Side-chain substitutions in a nanobody against a Streptomyces ANTAR domain-containing protein

The target, an ANTAR domain-containing protein from Streptomyces, has the sequence: MTAPDGAGGVPWSRSVRAQADNLREQAGRLRASADAVTLLGEEGTVLRQRILTHADRAETAARSLERAAESLLGHEAVLAALARKRRESGGAPRIG

The starting binder is a nanobody, numbered sequentially along its chain rather than by an antibody convention: QVQLVESGGGLVQPGGSLRLSCVASGFTISGNTMNWFRQAPGKEREFVAGVTFSGAYTYYADSVKGRFTVSRDDAKNTVYLQMNSLKPEDTGVYYCKRTDADTGSSLWGQGTQVTVSS

The predicted pose of the binder on its target:
């Protein structure tokens, strides 16, 4: 096996997905902040719009990381399948 | 040419409904925050409703919450404003506005007249 695990010994796909989950949590907190804006008139509207734009950016970034995690998961599955084939044929190269 | 063209305005009785459309040409609305504003005669243009650049969030002026719904259809390059339970104070010219999320630059449509009168 030549592919290293991700940070803290977890697969890269899981580490990247954890970051996407963190961004979605941050988007949720930003949305709650926008809902809590009590400033009236145009200033309140502009503030809500700006906060929600940041929430949208966080969600958009999370979706990109989720796609990357899916790609990494596929690559990790191929590497795992190759490692399994080595174990099934004895785990070490044979003199042929 | 880059432009926004609103349609769907008209004369309606109080309590009625209208659906406004805003069609973009010369650019795609994808990646742009889209807003509706309105202006009554002798008054300043005021915000009505908006939807963020990916469509994830909508937001409304207090005076229209629960009555109006903004939506976007990026495949049709169109933003909508569904207006229900219309009141005489909703009378005005309704404008669609694009705001670039990165630069803050604005593009305004020509406007469509909405008149709510008994």
């Amino acid at each position: 096996m030549t592919a290293p695990d991700g940070a803290g010994g977890v697969p890269w796909s899981r580490s990247v997905r954890a970051q996407a989950d963190n961004l979605r949590e941050q988007a949720g907190r930003l949305r709650a902040s926008a809902d809590a804006v009590t400033l009236l008139g145009e200033e309140g509207t502009v503030l809500r719009q700006r906060i929600l734009t940041h929430a949208d950016r966080a969600e958009t970034a999370a979706r990109s990381l989720e796609r990357a995690a899916e790609s990494l998961l596929g690559h990790e599955a191929v590497l795992a399948a190759l490692a399994r084939k080595r174990r099934e044929s004895g785990g070490a190269p044979r003199i042929g | 040419q880059v432009q926004l063209v609103e349609s769907g305005g008209g004369l309606v009785q109080p309590g009625g409904s209208l659906r406004l459309s805003c069609v973009a040409s010369g650019f795609t609305i994808s990646g742009n925050t889209m807003n509706w504003f309105r202006q009554a005669p002798g008054k300043e243009r005021e915000f009505v409703a908006g939807v963020t650049f990916s469509g994830a969030y909508t937001y409304y002026a207090d005076s229209v919450k629960g009555r109006f719904t903004v939506s976007r259809d990026d495949a049709k390059n169109t933003v909508y404003l569904q207006m229900n339970s219309l009141k005489p104070e909703d009378t005005g010219v309704y404008y669609c506005k694009r705001t670039d999320a990165d630069t803050g630059s604005s593009l305004w449509g020509q406007g469509t007249q909405v008149t709510v009168s008994s």

The site is a helical surface where the target's Leu52 lies among polar and charged residues. The nanobody meets it mainly through CDR2, whose Thr52, Phe53, Ser54 and Tyr57 gather around the target's Asp56. CDR3 reaches the target's Arg57, and framework Phe47 rests on the target's Thr45. All structures and binding changes described here are computed predictions, not measurements. Each round modifies the template, meaning the best design so far, and substitutions are always in the binder.

Round 1 changes serine 54 to aspartate, tyrosine 59 to histidine and alanine 101 to lysine. Ser54 hydrogen-bonds to the target's Asp56, Tyr59 lies against its Gln49 and Leu52, and the backbone of Ala101 bonds to its Arg57. Predicted binding is greatly reduced, and no reliable complex emerges. Charge repulsion is plausible, with aspartate placed beside Asp56 and lysine near Arg57, but the three effects cannot be separated.

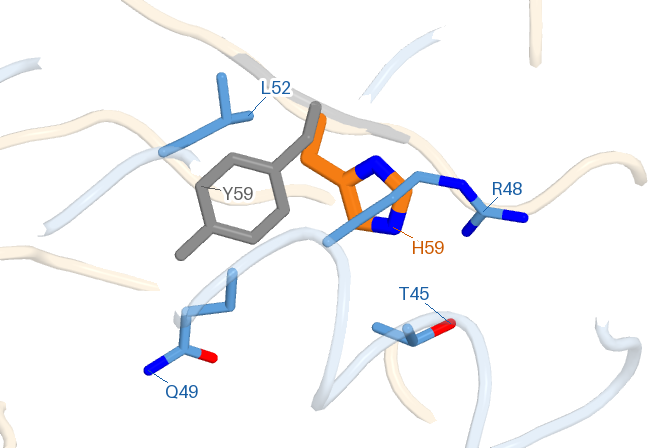
Tyrosine 59 to histidine, overlaid on the earlier design's pose, with the old side chain in gray, the new one in orange and target Thr45, Arg48, Gln49 and Leu52 in blue. Only one of the repeated predictions is pictured each time, with dashes for its possible hydrogen bonds; the text counts only contacts that most of the models share.

Round 2 changes threonine 33 to asparagine in CDR1, where the threonine only grazes the target's Gln49 and Thr53. Predicted binding is improved. Asn33 forms a hydrogen bond to Thr53, probably because its amide reaches farther than the threonine hydroxyl. This variant becomes the template.

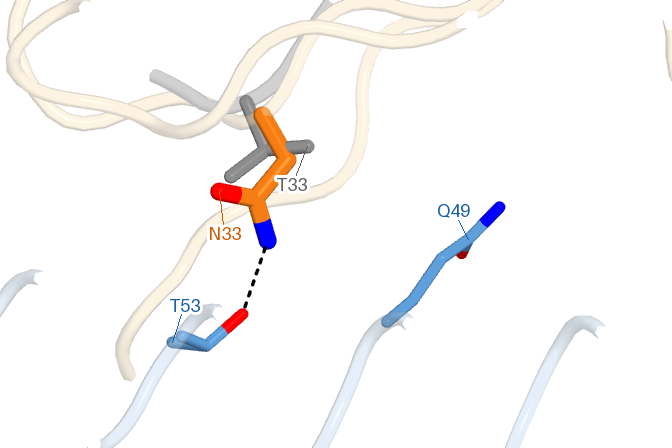
Threonine 33 to asparagine, with target Gln49 and Thr53.

Round 3 combines asparagine 33 to serine, phenylalanine 53 to histidine and tyrosine 57 to histidine. Besides the Asn33 bond to Thr53, this involves two rings: Phe53 covers the target's Thr53, Asp56 and Arg57, and Tyr57 covers its Arg31, Leu52, Ala55 and Asp56. The variant ranks far lower and cannot be placed on the target with confidence. Serine may be too short to keep the bond, and histidine offers a smaller, more polar packing surface, though no single cause is established.

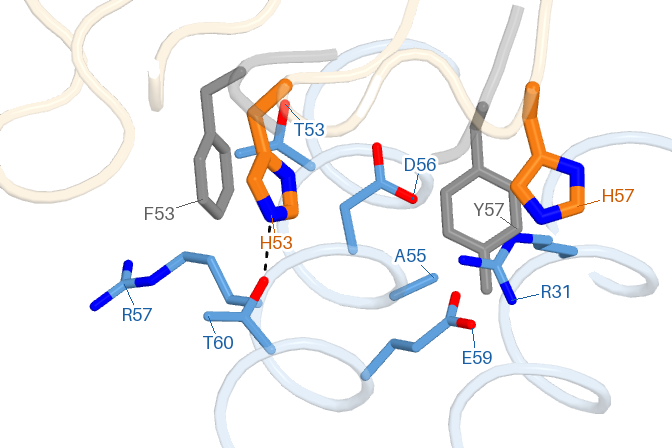
Phenylalanine 53 and tyrosine 57 each to histidine, with target residues including Arg31, Thr53, Asp56 and Arg57.

Round 4 changes serine 54 to phenylalanine. In the current template, Ser54 bonds to the target's Asp56 through both backbone and side chain, and also to its Arg63. The substitution is predicted to impair binding severely, leaving no dependable pose. A bulky ring without a hydroxyl probably both crowds this polar spot and deprives the charged groups of a partner.

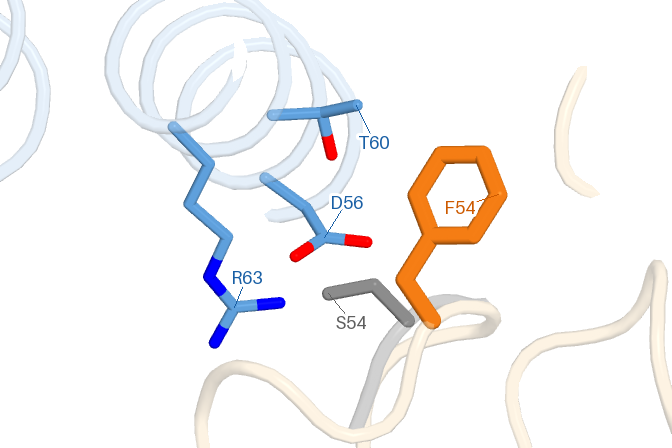
Serine 54 to phenylalanine, with target Asp56, Thr60 and Arg63.

Round 5 changes tyrosine 59 to leucine, removing the ring that rests on the target's Gln49 and Leu52. The variant ranks higher and is adopted as the template. Leu59 packs against the target's Arg48. The stem of an arginine is hydrocarbon, and leucine may fit against it more comfortably than tyrosine fits its own neighbors.

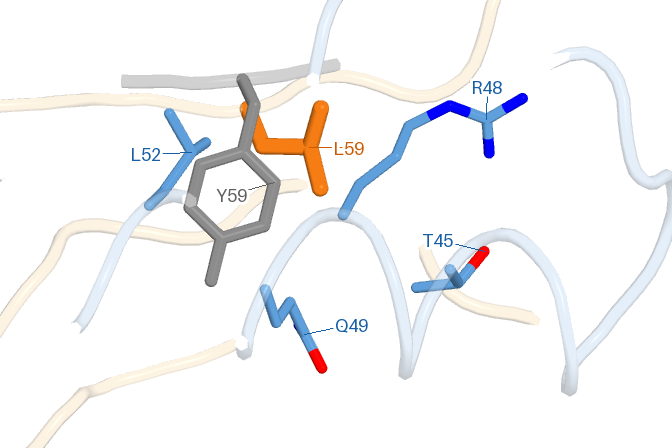
Tyrosine 59 to leucine, with target Thr45, Arg48, Gln49 and Leu52.

Round 6 changes threonine 52 to alanine, tyrosine 57 to methionine and alanine 101 to leucine. Thr52 touches the target's Leu52 and hydrogen-bonds to its Asp56, Tyr57 spans the patch from Arg31 to Asp56, and Ala101 makes its backbone bond to Arg57. Predicted binding is sharply reduced, with no trustworthy arrangement of the two proteins. Losing a hydroxyl and a flat ring around Asp56 could explain this, although the leucine may also contribute.

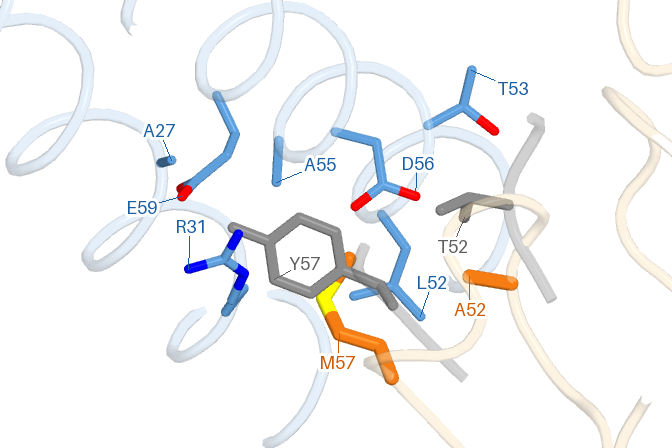
Tyrosine 57 to methionine and threonine 52 to alanine, with target residues including Arg31, Leu52, Ala55 and Asp56.

Round 7 brings together alanine 56 to threonine, tyrosine 57 to phenylalanine and aspartate 102 to serine. Ala56 lies at the fringe of the target's Asp56, Glu59 and Arg63, Tyr57 occupies its usual patch, and Asp102 forms a salt bridge with the target's Arg57. Predicted binding is essentially unchanged, so the template stays. Thr56 gains a hydrogen bond to Arg63, Phe57 keeps the tyrosine's packing partners, and Ser102 only brushes Arg57. The new bond may offset the lost salt bridge, or both may matter little.

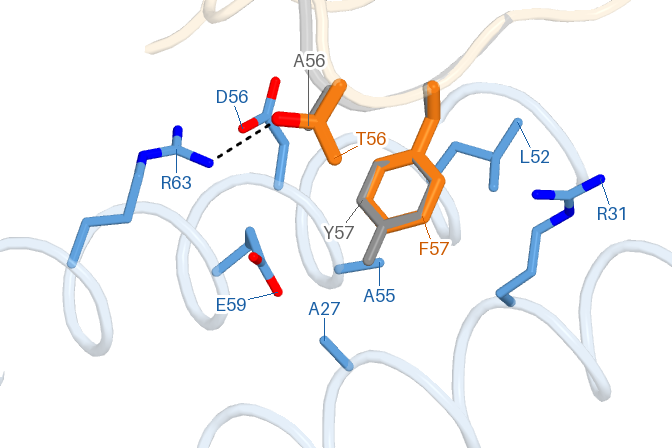
Tyrosine 57 to phenylalanine and alanine 56 to threonine, with target residues including Arg31, Leu52, Asp56, Glu59 and Arg63.

Round 8 changes glycine 104 to leucine, at a CDR3 position with no consistent target contact. The variant ranks about level with the template and is not kept. Leu104 also finds no stable partner, so the added hydrophobic surface apparently goes unused.

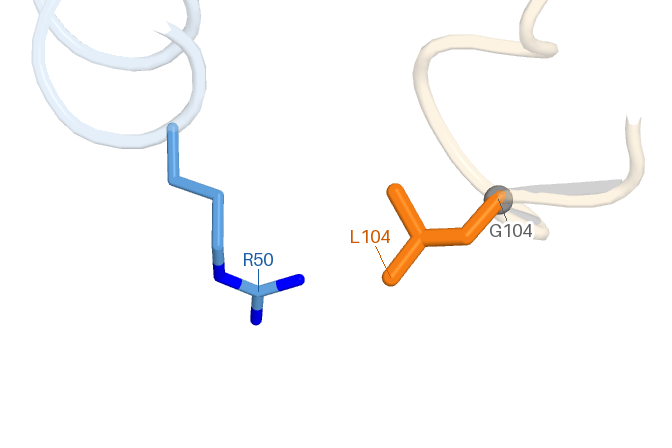
Glycine 104 to leucine, with target Arg50.

Round 9 changes threonine 58 to phenylalanine in CDR2, where the threonine has only glancing contact with the target's Leu52. Predicted binding is about the same, and the template is retained. The ring comes no more into play than the threonine did. Elsewhere, the salt bridge from Asp102 to the target's Arg57 disappears, a hint that it contributes only modestly.

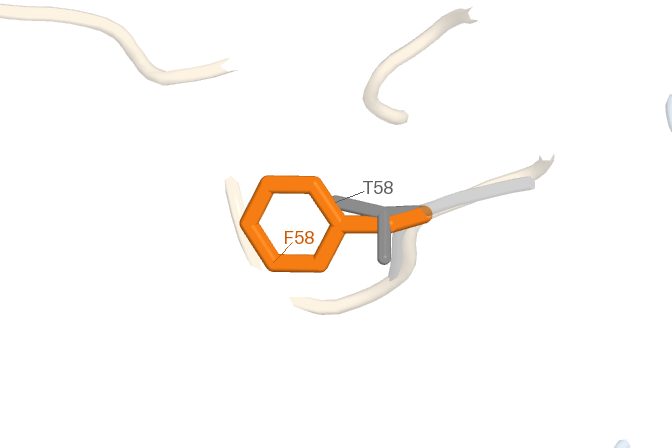
Threonine 58 to phenylalanine, with no target residue near enough to be drawn.

Round 10 changes tyrosine 57 to arginine, replacing the ring that lies over the target's Arg31, Leu52, Ala55 and Asp56. This is predicted to impair binding greatly, and no convincing pose is found. Although acidic target residues are nearby, the patch appears to need a flat, largely nonpolar cover. A flexible cation would supply that poorly and could be repelled by Arg31.

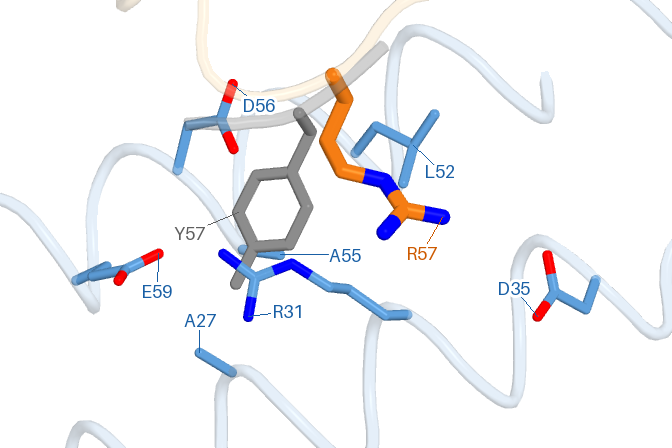
Tyrosine 57 to arginine, with target residues including Arg31, Asp35, Leu52, Asp56 and Glu59.

Round 11 changes threonine 52 to asparagine. The threonine both packs against the target's Leu52 and Asp56 and hydrogen-bonds to the latter. The variant ranks much lower, and its position on the target is uncertain. Asparagine can also donate hydrogen bonds, so polarity alone seems insufficient. The compact threonine probably positions its hydroxyl and methyl groups in a way the amide cannot copy.

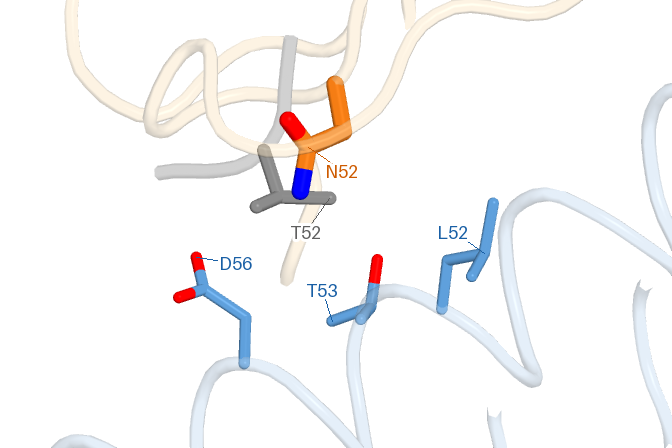
Threonine 52 to asparagine, with target Leu52, Thr53 and Asp56.

Round 12 changes tyrosine 57 to phenylalanine, alanine 101 to proline and glycine 104 to leucine. Tyr57 covers the patch around the target's Leu52 and Ala55, the Ala101 backbone bonds to its Arg57, and Gly104 has no regular partner. Predicted binding is improved, and all three substitutions enter the template. Phe57 keeps the same packing, Pro101 keeps the backbone bond, and Leu104 just brushes the target's Arg50. Such similar contacts do not explain the gain. Proline may stiffen CDR3 in a useful shape, but it is never tested alone and cannot be given the credit.

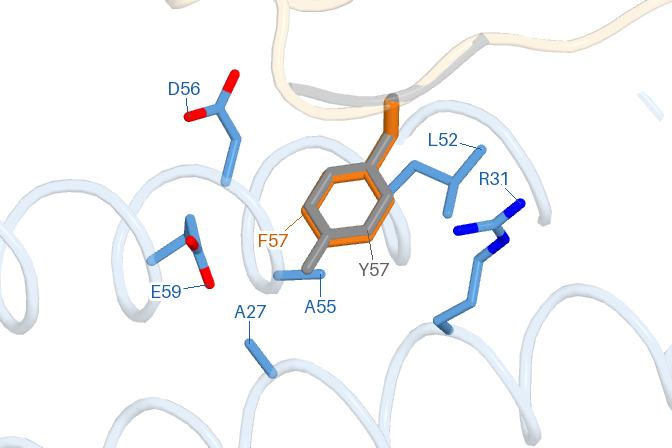
Tyrosine 57 to phenylalanine, with target residues including Arg31, Leu52, Ala55 and Asp56.

Round 13 changes leucine 59 to valine. In the new template, Leu59 touches both Arg48 and Leu52 of the target. Predicted binding is reduced. Val59 packs against Gln49 instead, and the binder's Ala56 loses its contact with the target's Glu59. Valine is probably too short to bridge the surfaces that leucine reaches.

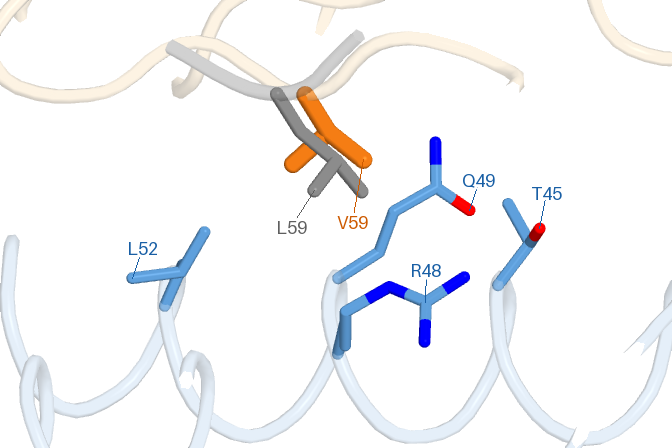
Leucine 59 to valine, with target Thr45, Arg48, Gln49 and Leu52.

Round 14 changes phenylalanine 53 to leucine. The ring lies on the target's Thr53, Asp56 and Arg57, while its backbone bonds to Asp56. The variant ranks lower. Leu53 keeps these partners, but contacts shift around it: the binder's Ala56 moves from Glu59 to Asp56, Phe57 picks up Glu59, Leu59 leaves Leu52, and Pro101 loses its bond to Arg57. The ring may therefore help seat the whole binder.

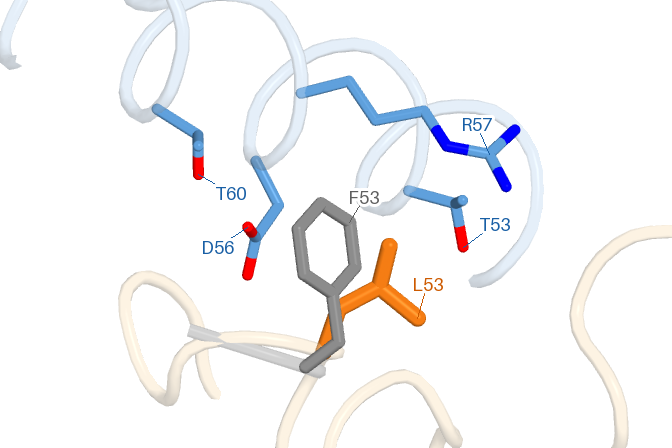
Phenylalanine 53 to leucine, with target Thr53, Asp56, Arg57 and Thr60.

Round 15 changes phenylalanine 57 to tryptophan, enlarging the ring over the target's Arg31, Leu52, Ala55 and Asp56. The substitution is predicted to impair binding. Trp57 reaches the same residues, while the binder's Leu59 loses contact with Leu52. The extra bulk seems to disturb neighboring packing without finding a new partner.

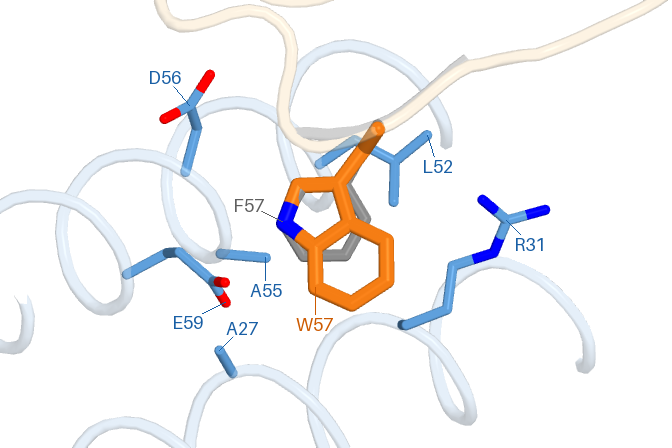
Phenylalanine 57 to tryptophan, with target residues including Arg31, Leu52, Ala55 and Asp56.

Round 16 changes glycine 55 to arginine, at a CDR2 position in only slight contact with the target's Asp56. Predicted binding is greatly reduced. Arg55 is just as marginal to the interface, so the contacts offer no explanation. Glycine permits backbone angles that other residues resist, and the loop may depend on them.

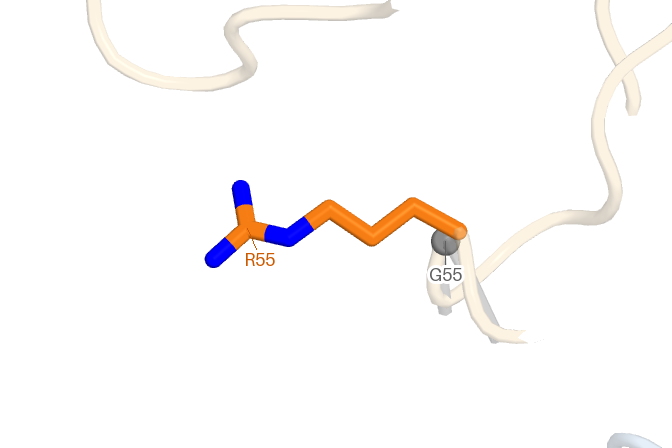
Glycine 55 to arginine, with no target residue within drawing range.

Round 17 changes alanine 56 to tyrosine, where the alanine rests against the target's Glu59. Predicted binding is virtually unchanged, and the template stands. Tyr56 packs against Glu59, Thr60 and Arg63 and hydrogen-bonds to Arg63, while the binder's Ser54 gains a bond to Thr60. These additions may barely repay the cost of taking polar groups out of water.

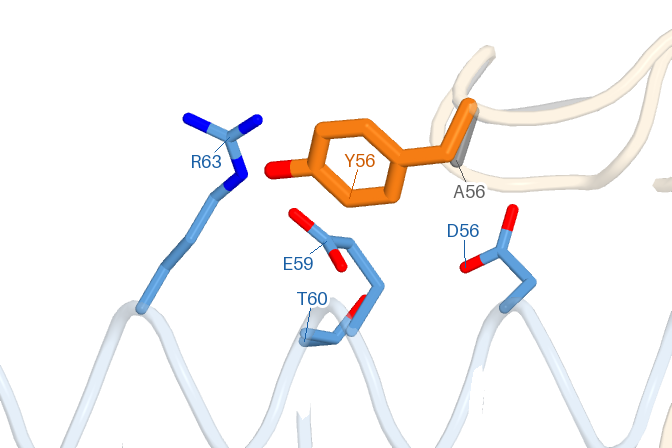
Alanine 56 to tyrosine, with target Asp56, Glu59, Thr60 and Arg63.

The best design is the template from round 12, carrying Asn33, Phe57, Leu59, Pro101 and Leu104. It ranks far higher than the starting nanobody in predicted binding, and its interface is modelled with confidence.

Its sequence is: QVQLVESGGGLVQPGGSLRLSCVASGFTISGNNMNWFRQAPGKEREFVAGVTFSGAFTLYADSVKGRFTVSRDDAKNTVYLQMNSLKPEDTGVYYCKRTDPDTLSSLWGQGTQVTVSS

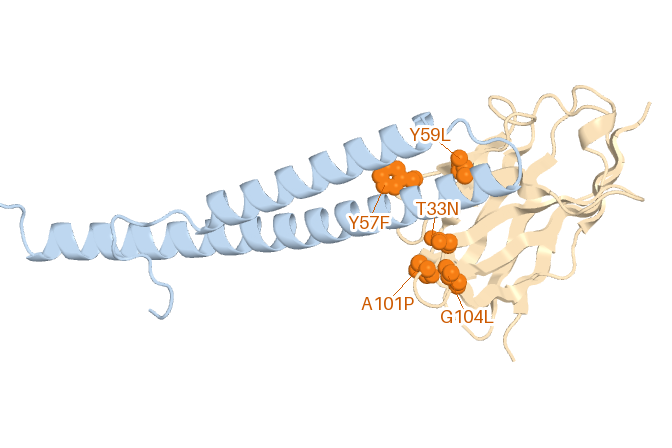
The whole final complex, with the target in pale blue, the binder in pale orange and side chains that differ from the start as orange spheres.

The predictions favor a binder whose CDR2 fits closely around the target's Asp56. They call for small hydroxyl-bearing residues, Thr52 and Ser54, to bond with that carboxylate, and for glycine at position 55. Binder position 53 prefers phenylalanine across the target's Thr53, Asp56 and Arg57. Position 57 suits a six-membered aromatic ring over Arg31, Leu52 and Ala55, and position 59 a leucine reaching Arg48 and Leu52.

Around this core, the favored design uses the binder's Asn33 and Asn35 to hydrogen-bond to the target's Thr53 and Gln49, respectively, and Phe47 to cover Thr45. Pro101 and Asp102 engage the target's Arg57, though the salt bridge appears less critical than CDR2. Larger side chains at binder positions 56, 58 or 104 bring no predicted gain on their own. The substitutions to avoid, according to the predictions, are asparagine at 52, a bulky ring at 54, arginine at 55 or 57, tryptophan at 57, and smaller aliphatic replacements for Phe53 or Leu59.